Nanobody variants against a Colwelliaceae DUF971 domain-containing protein

The surface covered by the nanobody combined a group of helices with a long loop bearing a tryptophan. It belonged to a DUF971 domain-containing protein from Colwelliaceae and offered both hydrophobic and acidic side chains. All structures and binding effects described here were computed, not measured.

Target sequence: MKITRFTLAADTATLTLDFIEQKDQEQQYQLSFEYLRVFSPVKSAPAKGKQAQGANPSQVSGWEIPLIAHKKQVLLKKIEAAGKHGYRFIFDDQHQAIYSEAYLLGLCRQQQVLWPEYLNAMKNNKLTREANISITQL

Starting nanobody sequence: EVQLVESGGGLVQPGGSLTLSCAASGSNFDGYAMAWYRQAPGKKRELVAGIVLITNAQYMDSVKGRFTISRDNAKNSVYLQMNSLRAEDTAVYYCAARKVFSKDKIYWGQGTLVTVSS

In silico complex, binder last:
């Protein structure tokens, strides 16, 4: 299981990933730039069990994904090799993170569940996927 | 609306290994972030390991390299492989679930006791 190709399509805002498995069988997945951005890898907490809301461990963050809004128009600008541990993805909102091959495969396989959950969370929190107002006609 | 049942706890010698399992019942398991917590007698419950996606795992520093969290979405299960066990790993271990993007509620199992003793 090895990534052989990234294809960026700005017109559809999608990344196509080609994988080669055992016996030279190819697998192909397509992920939106928005999906990649809002499910960007979470950095490890600097210390275990930071107490966010008192002493109850149920309120300690360390295994959650932030709910990120306003990324519908985000573009993936560049993918750089980051050694044996993955690839640095650089987005046009200046966000960057390292996505391992295993992490990317996980995103590909779970998107049918994770993407609807994101959309539901946006609706339930009355947030929008649309970009913040920007002055693009200066 | 998710129920969690842990299993696999027991008595093990220092340096030994143990696999904990947590079976989830309920719908939409793939949309839950999963974690293992532990609580030693007289201490606060602490996060041991968390897994949000199939391969995105986070660990407390004291267990890195010794413990591995994994999940099998086809079996609605999460696992904790514990190697090189030490006396300070003795605790009740709890499976925890939280919907991704939710901060409201953590669902807890009843716990399984792990004792590391000679």
């Amino acid at each position: 299981m090895k990534i052989t190709r990234f294809t960026l399509a700005a017109d559809t805002a999608t990344l196509t990933l080609d994988f080669i498995e055992q016996k030279d069988q190819e697998q192909q997945y397509q992920l939106s730039f928005e999906y990649l951005r809002v499910f960007s890898p979470v950095k490890s907490a600097p210390a275990k069990g930071k107490q966010a809301q008192g002493a109850n461990p149920s309120q300690v963050s360390g295994w959650e994904i932030p709910l990120i809004a306003h990324k519908k128009q985000v573009l993936l600008k560049k993918i750089e090799a980051a050694g044996k541990h993955g690839y640095r993805f650089i987005f046009d909102d200046q966000h960057q993170a390292i996505y391992s091959e295993a992490y990317l495969l996980g995103l590909c396989r779970q998107q049918q569940v994770l993407w609807p959950e994101y959309l539901n969370a946006m609706k339930n929190n009355k947030l929008t996927r649309e970009a913040n107002i920007s002055i693009t006609q200066l | 609306e998710v129920q969690l049942v842990e299993s696999g706890g027991g008595l093990v010698q220092p340096g030994g290994s143990l696999t904990l399992s947590c079976a989830a019942s309920g719908s939409n398991f793939d949309g839950y972030a999963m974690a293992w917590y532990r609580q030693a007698p007289g201490k606060k419950r602490e996060l041991v390991a968390g897994i949000v996606l199939i391969t995105n795992a986070q660990y407390m520093d004291s267990v890195k390299g010794r413990f591995t969290i994994s999940r099998d979405n086809a079996k609605n299960s999460v696992y904790l492989q514990m190697n090189s066990l030490r006396a300070e790993d003795t605790a009740v271990y709890y499976c925890a679930a939280r919907k991704v993007f939710s901060k409201d509620k953590i669902y807890w199992g009843q716990g399984t006791l792990v004792t590391v003793s000679s």

Numbering ran sequentially along each chain, without an antibody scheme. In the starting model, target Trp63 lay among binder Ala33, Ala35, Tyr37, Leu47, Val52, Ala96, Arg98 and Ile106. The binder's CDR2 met the target helices around Tyr103, while Phe101 in CDR3 rested on a largely hydrophobic patch. Each trial edited the best binder so far, called the incumbent, and was compared with it.

1. Variant Gln58→Val/Arg98→Lys behaved in the predictions as a binder equivalent to the incumbent. In CDR2, Val58 kept the contact with target Gly62 and added Trp63, while Lys98 in CDR3 preserved the salt bridge to target Glu64. Binder Asn28 lost its hydrogen bond to target Glu117, so gains and losses may have cancelled. Neither edit was kept.

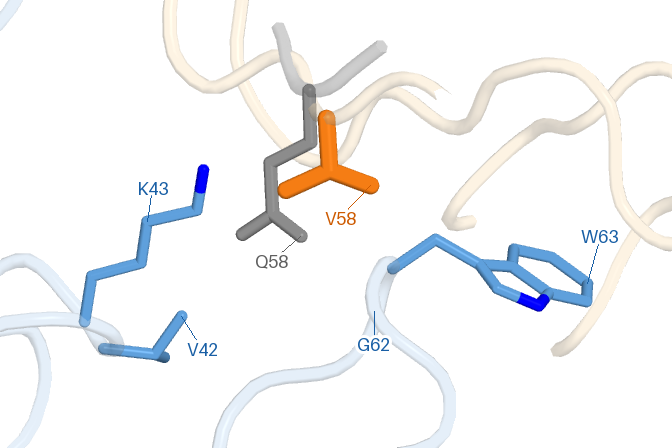
Gln58→Val near target Gly62 and Trp63, with the old side chain gray, the new one orange and target residues blue. These views use one predicted model apiece and draw its polar contacts as dashes; the text follows the consensus of the predictions, so the two can differ.

2. Gly50→Lys was flagged as probably indistinguishable from the incumbent in predicted binding. This CDR2 glycine had only grazed target Trp63; lysine lay against it and hydrogen-bonded to the backbone of target Gly62. Binder Tyr37 and Leu47 both lost their packing against Trp63, suggesting an exchange of contacts with no net benefit. Gly50 stayed.

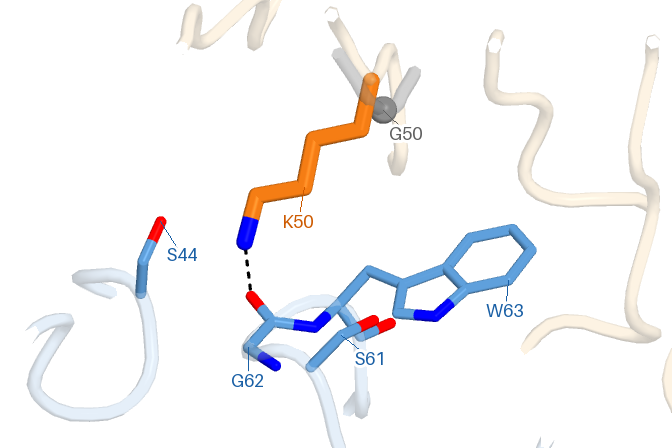
Gly50→Lys beside target Ser44, Ser61, Gly62 and Trp63.

3. The Asn56→Trp/Ile106→Asn edits spared predicted affinity for the target. In CDR2, Trp56 extended the contact with target Tyr103 to Pro41 and Ile65, whereas Asn106 in CDR3 gave up isoleucine's hold on target Ser58 and Trp63. The pose shifted, and binder Lys99 gained a salt bridge to target Glu117. The effects may have offset each other, and the incumbent stood.

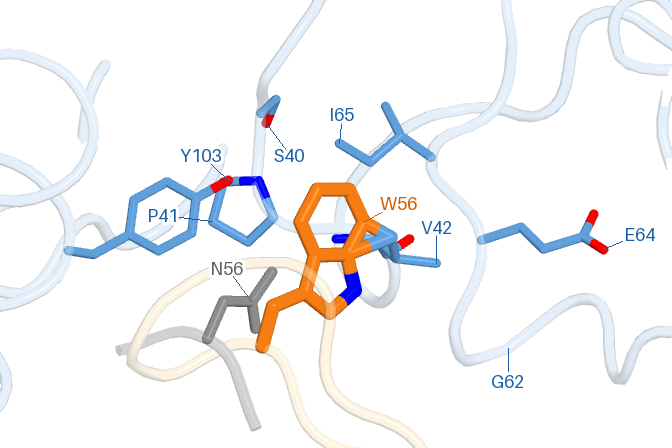
Asn56→Trp among target Pro41, Val42, Ile65 and Tyr103.

4. The Ala96→Leu/Arg98→Ile variant's modelled engagement with the target faded sharply, and it was dropped. Both original CDR3 residues had touched target Trp63, and Arg98 had paired with target Glu64. No reliable complex emerged. Crowding at the tryptophan and loss of the positive charge were both plausible causes, but could not be separated.

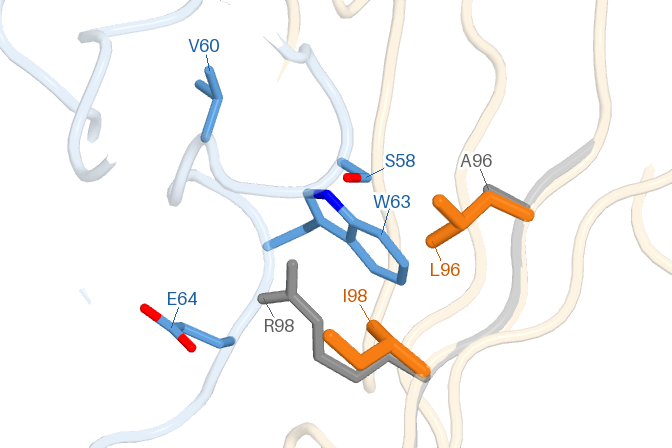
Ala96→Leu/Arg98→Ile laid onto the incumbent's pose, near target Trp63 and Glu64.

5. The Ala96→Pro variant was predicted to bind about as strongly as the incumbent. Proline touched target Trp63 as alanine had, and the only contact lost was between binder Ile54 and target Gln110. The compact ring apparently fitted without adding anything, so Ala96 remained.

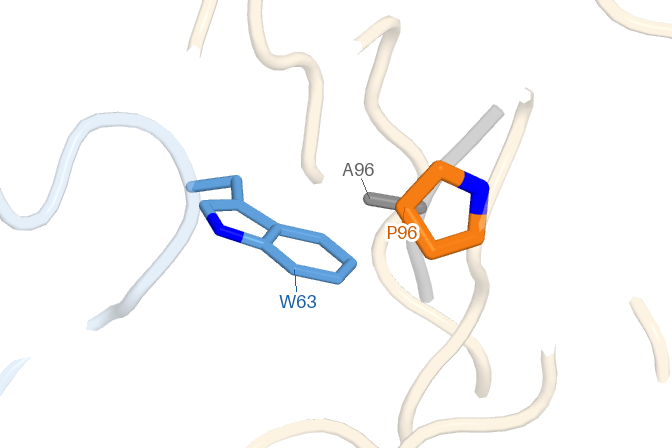
Ala96→Pro next to target Trp63.

6. Variant Leu53→Ile/Arg98→Phe behaved as a severely compromised binder in the predictions and was set aside. Leu53 in CDR2 had rested against target Tyr103, Leu107, Gln110 and Leu114. The variant could not be placed with confidence. Isoleucine's different branching might have fitted those helices poorly, and phenylalanine could not replace arginine's salt bridge to target Glu64.

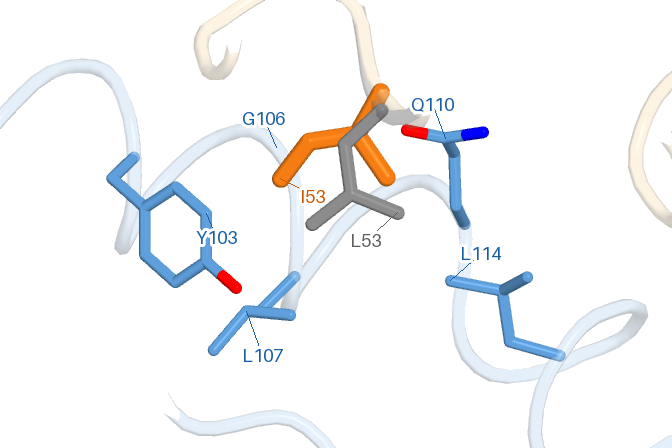
Leu53→Ile laid onto the incumbent's pose, facing target Tyr103, Leu107, Gln110 and Leu114.

7. Ala97→Leu was flagged as probably looser than the incumbent in modelled binding and was not kept. Either side chain at this CDR3 position merely brushed target Trp63. Binder Ala96 lost its contact with that tryptophan, and binder Asn28 its hydrogen bond to target Glu117, suggesting that the added bulk disturbed other contacts without supplying its own.

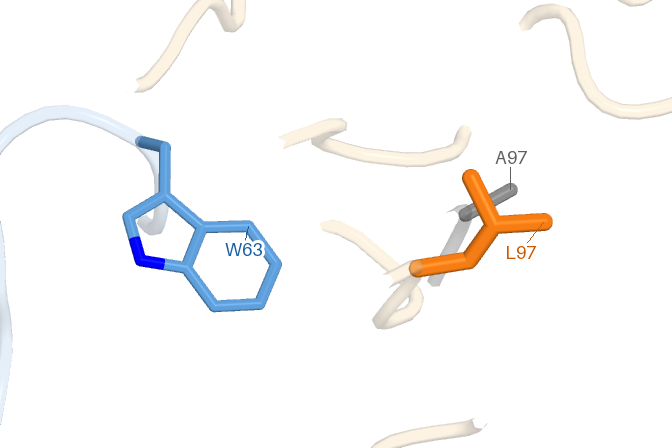
Ala97→Leu shown with target Trp63.

8. The Ala35→Thr/Ser102→Phe edits greatly compromised predicted affinity and were discarded. Ala35 in CDR1 had sat against target Trp63, while Ser102 in CDR3 had no stable partner. A branched polar residue might have suited the tryptophan poorly, or phenylalanine might have altered CDR3; without a dependable pose, neither could be blamed.

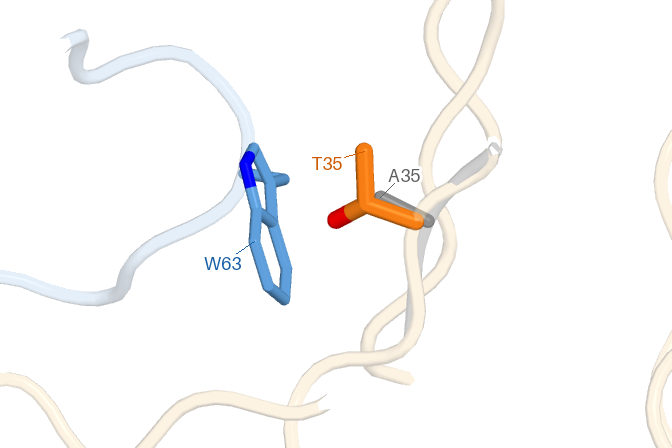
Ala35→Thr overlaid on the incumbent's pose, beside target Trp63.

9. The Leu53→Trp variant's computed engagement with the target faded. Tryptophan retained target Tyr103 and Leu114 and reached Phe39 and Ile65, but let go of Leu107 and Gln110. Binder Ile54 and Ala96 also lost contacts. The large ring seemed to fit the helical surface less well than leucine, which stayed.

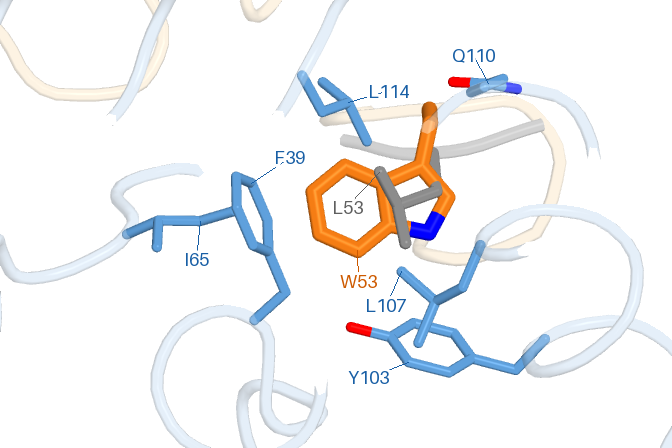
Leu53→Trp among target Phe39, Ile65, Tyr103 and Leu114.

10. The Arg98→Met/Ile106→Asp variant was predicted to bind far less strongly than the incumbent and was dropped. Methionine removed the charge that had paired with target Glu64, and aspartate put an acid where isoleucine had met target Ser58 and Trp63. No trustworthy pose was obtained, but a more negative CDR3 plausibly suited this glutamate-bearing loop badly.

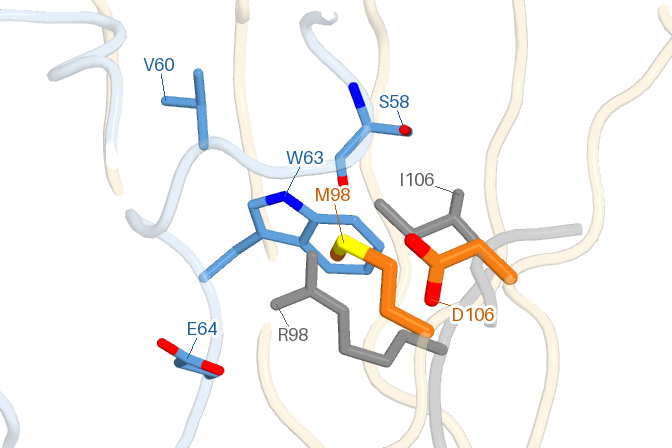
Arg98→Met/Ile106→Asp laid onto the incumbent's pose, near target Ser58, Trp63 and Glu64.

11. Variant Lys99→His/Lys103→Pro behaved as a much poorer binder in the predictions and was not retained. In CDR3, Lys99 had only skimmed target Glu117, and Lys103 had made no lasting contact. These contacts did not explain the loss, and the variant's placement was uncertain. Reduced positive charge or a proline-constrained loop remained possible causes.

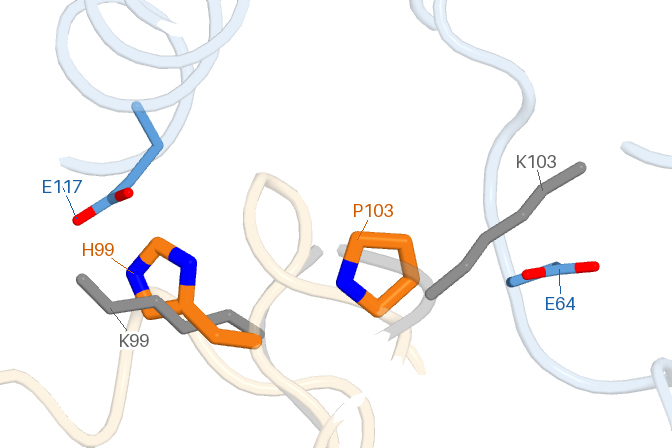
Lys99→His/Lys103→Pro overlaid on the incumbent's pose, with target Glu64 and Glu117.

12. Gly31→Ala/Ala35→Tyr was flagged as probably tighter in predicted binding and became the incumbent. In CDR1, Ala31 settled against target Glu117, which glycine had hardly reached. Tyr35 kept the contact with target Trp63, hydrogen-bonded to its backbone and also met Pro57. The pose shifted: binder Ala33 and Tyr37 left Trp63, while framework Tyr37 and Arg45 gained hydrogen bonds to the target backbone at Ala55 and Gly54, respectively. A better fit along the loop may have helped, although neither edit was tested alone.

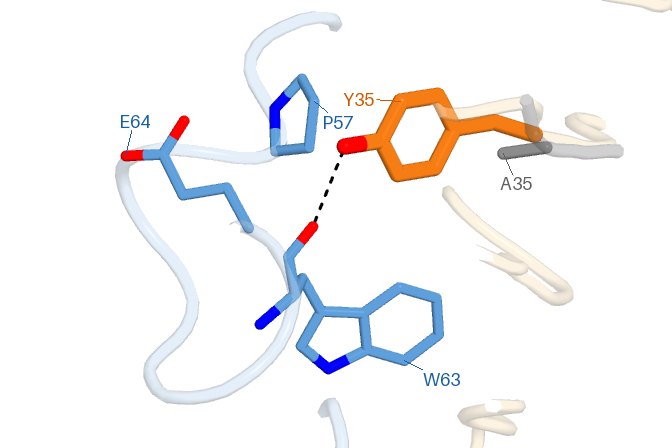
Ala35→Tyr beside target Pro57, Trp63 and Glu64.

13. The Gln58→Leu/Ile106→Leu edits severely compromised computed affinity and were rejected. In the new incumbent, Gln58 had touched target Ser44 and Trp63 and hydrogen-bonded to the Ala45 backbone, while Ile106 had met target Asn56 and Pro57. The variant had no reliable pose. Leucine could not make glutamine's hydrogen bond, but altered shape at either position might equally have mattered.

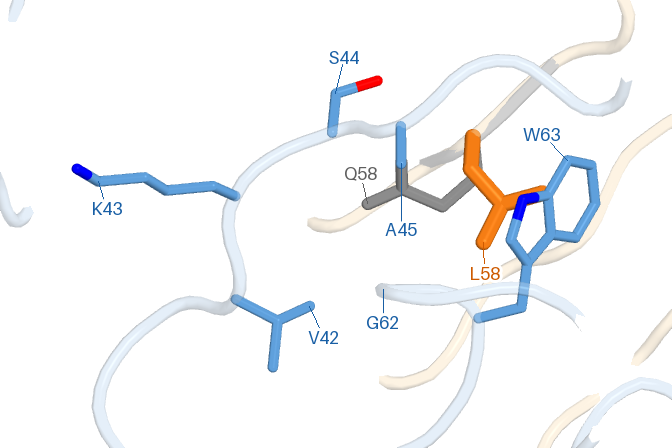
Gln58→Leu laid onto the incumbent's pose, near target Ser44, Ala45 and Trp63.

14. The Ala31→Ser/Phe101→Leu variant's predicted engagement weakened, leaving the incumbent in place. Ser31 still touched target Glu117. Leu101 kept target Phe39, Ile65, Leu67 and Tyr118 but no longer reached Pro66, Glu117 or Ala121. The hydrogen bonds to the target backbone gained in trial 12 also disappeared. Leucine probably underfilled the patch, though a contribution from serine could not be excluded.

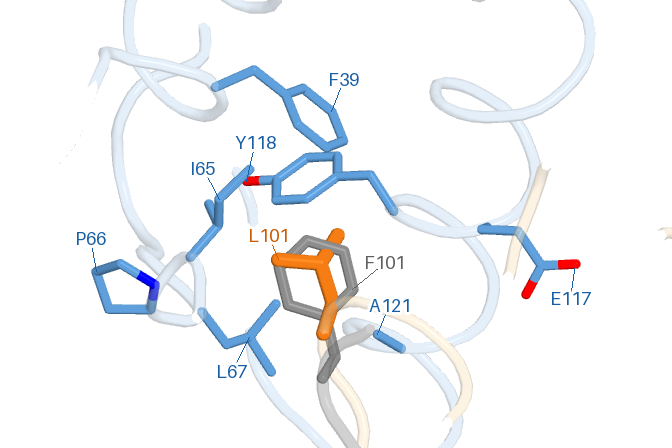
Phe101→Leu among target Phe39, Ile65, Pro66, Leu67, Glu117, Tyr118 and Ala121.

15. The Thr55→Asp variant was predicted to bind more strongly than the incumbent and replaced it. In CDR2, threonine had made only glancing contact with target Ser100, Ala102 and Tyr103, whereas aspartate hydrogen-bonded to Ser100. A carboxylate is a good acceptor, and this bond apparently outweighed losses elsewhere, including hydrogen bonds from binder Arg45 and Gln58 to target Gly54 and Ala45.

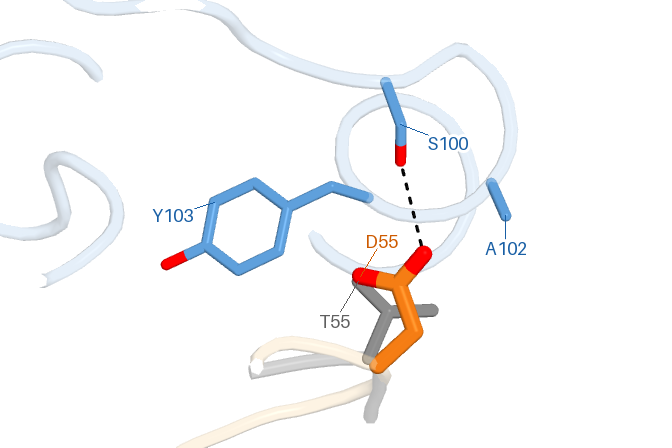
Thr55→Asp beside target Ser100, Ala102 and Tyr103.

16. Variant Asn28→Arg/Asn56→Val behaved as a compromised binder in the predictions and was set aside. Asn28 in CDR1 had hydrogen-bonded to target Glu117, which arginine scarcely contacted despite its complementary charge. Val56 stayed against target Tyr103 but lost asparagine's bond to the target Val42 backbone. Binder Asp55 also lost its bond to target Ser100, so the cost plausibly came from several polar contacts together.

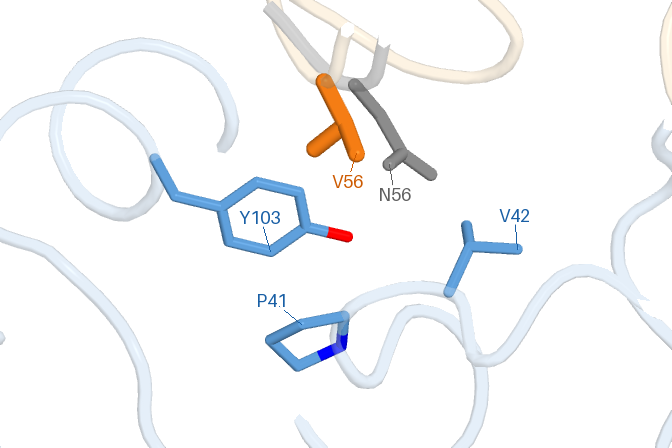
Asn56→Val near target Pro41, Val42 and Tyr103.

17. The Gln58→Met/Arg98→Lys edits boosted predicted affinity and were carried forward. Gln58 had by then been hydrogen-bonded to the target Val42 backbone. Methionine gave up that bond but lay along target Val42 and Lys43 as well as Ser44 and Trp63. Lys98 maintained the salt bridge to target Glu64, while binder Val52 lost contact with Trp63. Methionine's flexible, nonpolar chain seemed a plausible source of the gain, but no trial isolated it.

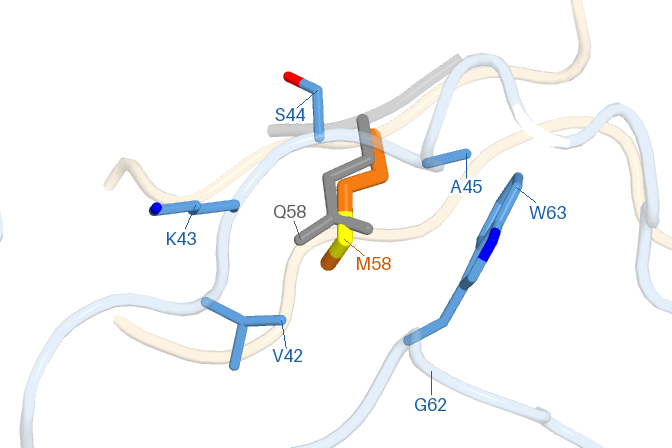
Gln58→Met alongside target Val42, Lys43, Ser44 and Trp63.

The best design overall came from trial 17 and carried Gly31→Ala/Ala35→Tyr/Thr55→Asp/Gln58→Met/Arg98→Lys. It was predicted to bind far better than the starting nanobody.

Final nanobody sequence: EVQLVESGGGLVQPGGSLTLSCAASGSNFDAYAMYWYRQAPGKKRELVAGIVLIDNAMYMDSVKGRFTISRDNAKNSVYLQMNSLRAEDTAVYYCAAKKVFSKDKIYWGQGTLVTVSS

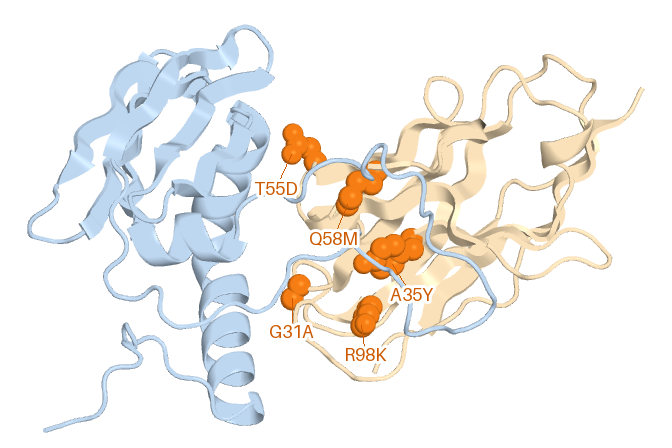
The whole final complex, with the target pale blue, the binder pale orange and side chains differing from the start as orange spheres.

Against this target, the predictions favored a binder that held both the Trp63 loop and the neighboring hydrophobic surface. Along the loop, they favored binder Tyr35, introduced with Ala31, which combined aromatic packing with a hydrogen bond to the backbone, and the flexible Met58, introduced with Lys98. On the hydrophobic surface, they favored a medium-sized leucine at binder position 53 and an aromatic ring at 101, both reaching target Phe39 and Ile65. The preferred polar partners were binder Asp55 for target Ser100, asparagines at 28 and 56 for target Glu117 and the Val42 backbone, and lysine or arginine at 98 for target Glu64.

The clearest thing to avoid was extra bulk in the form of binder Trp53 or Leu97, each of which alone lowered predicted binding. Every variant without a positive charge at 98 fared far worse, although each carried a second edit. Paired edits that shrank Phe101 or replaced both Lys99 and Lys103 were also disfavored. New contacts alone did not ensure a predicted gain, since they often came at the expense of existing ones.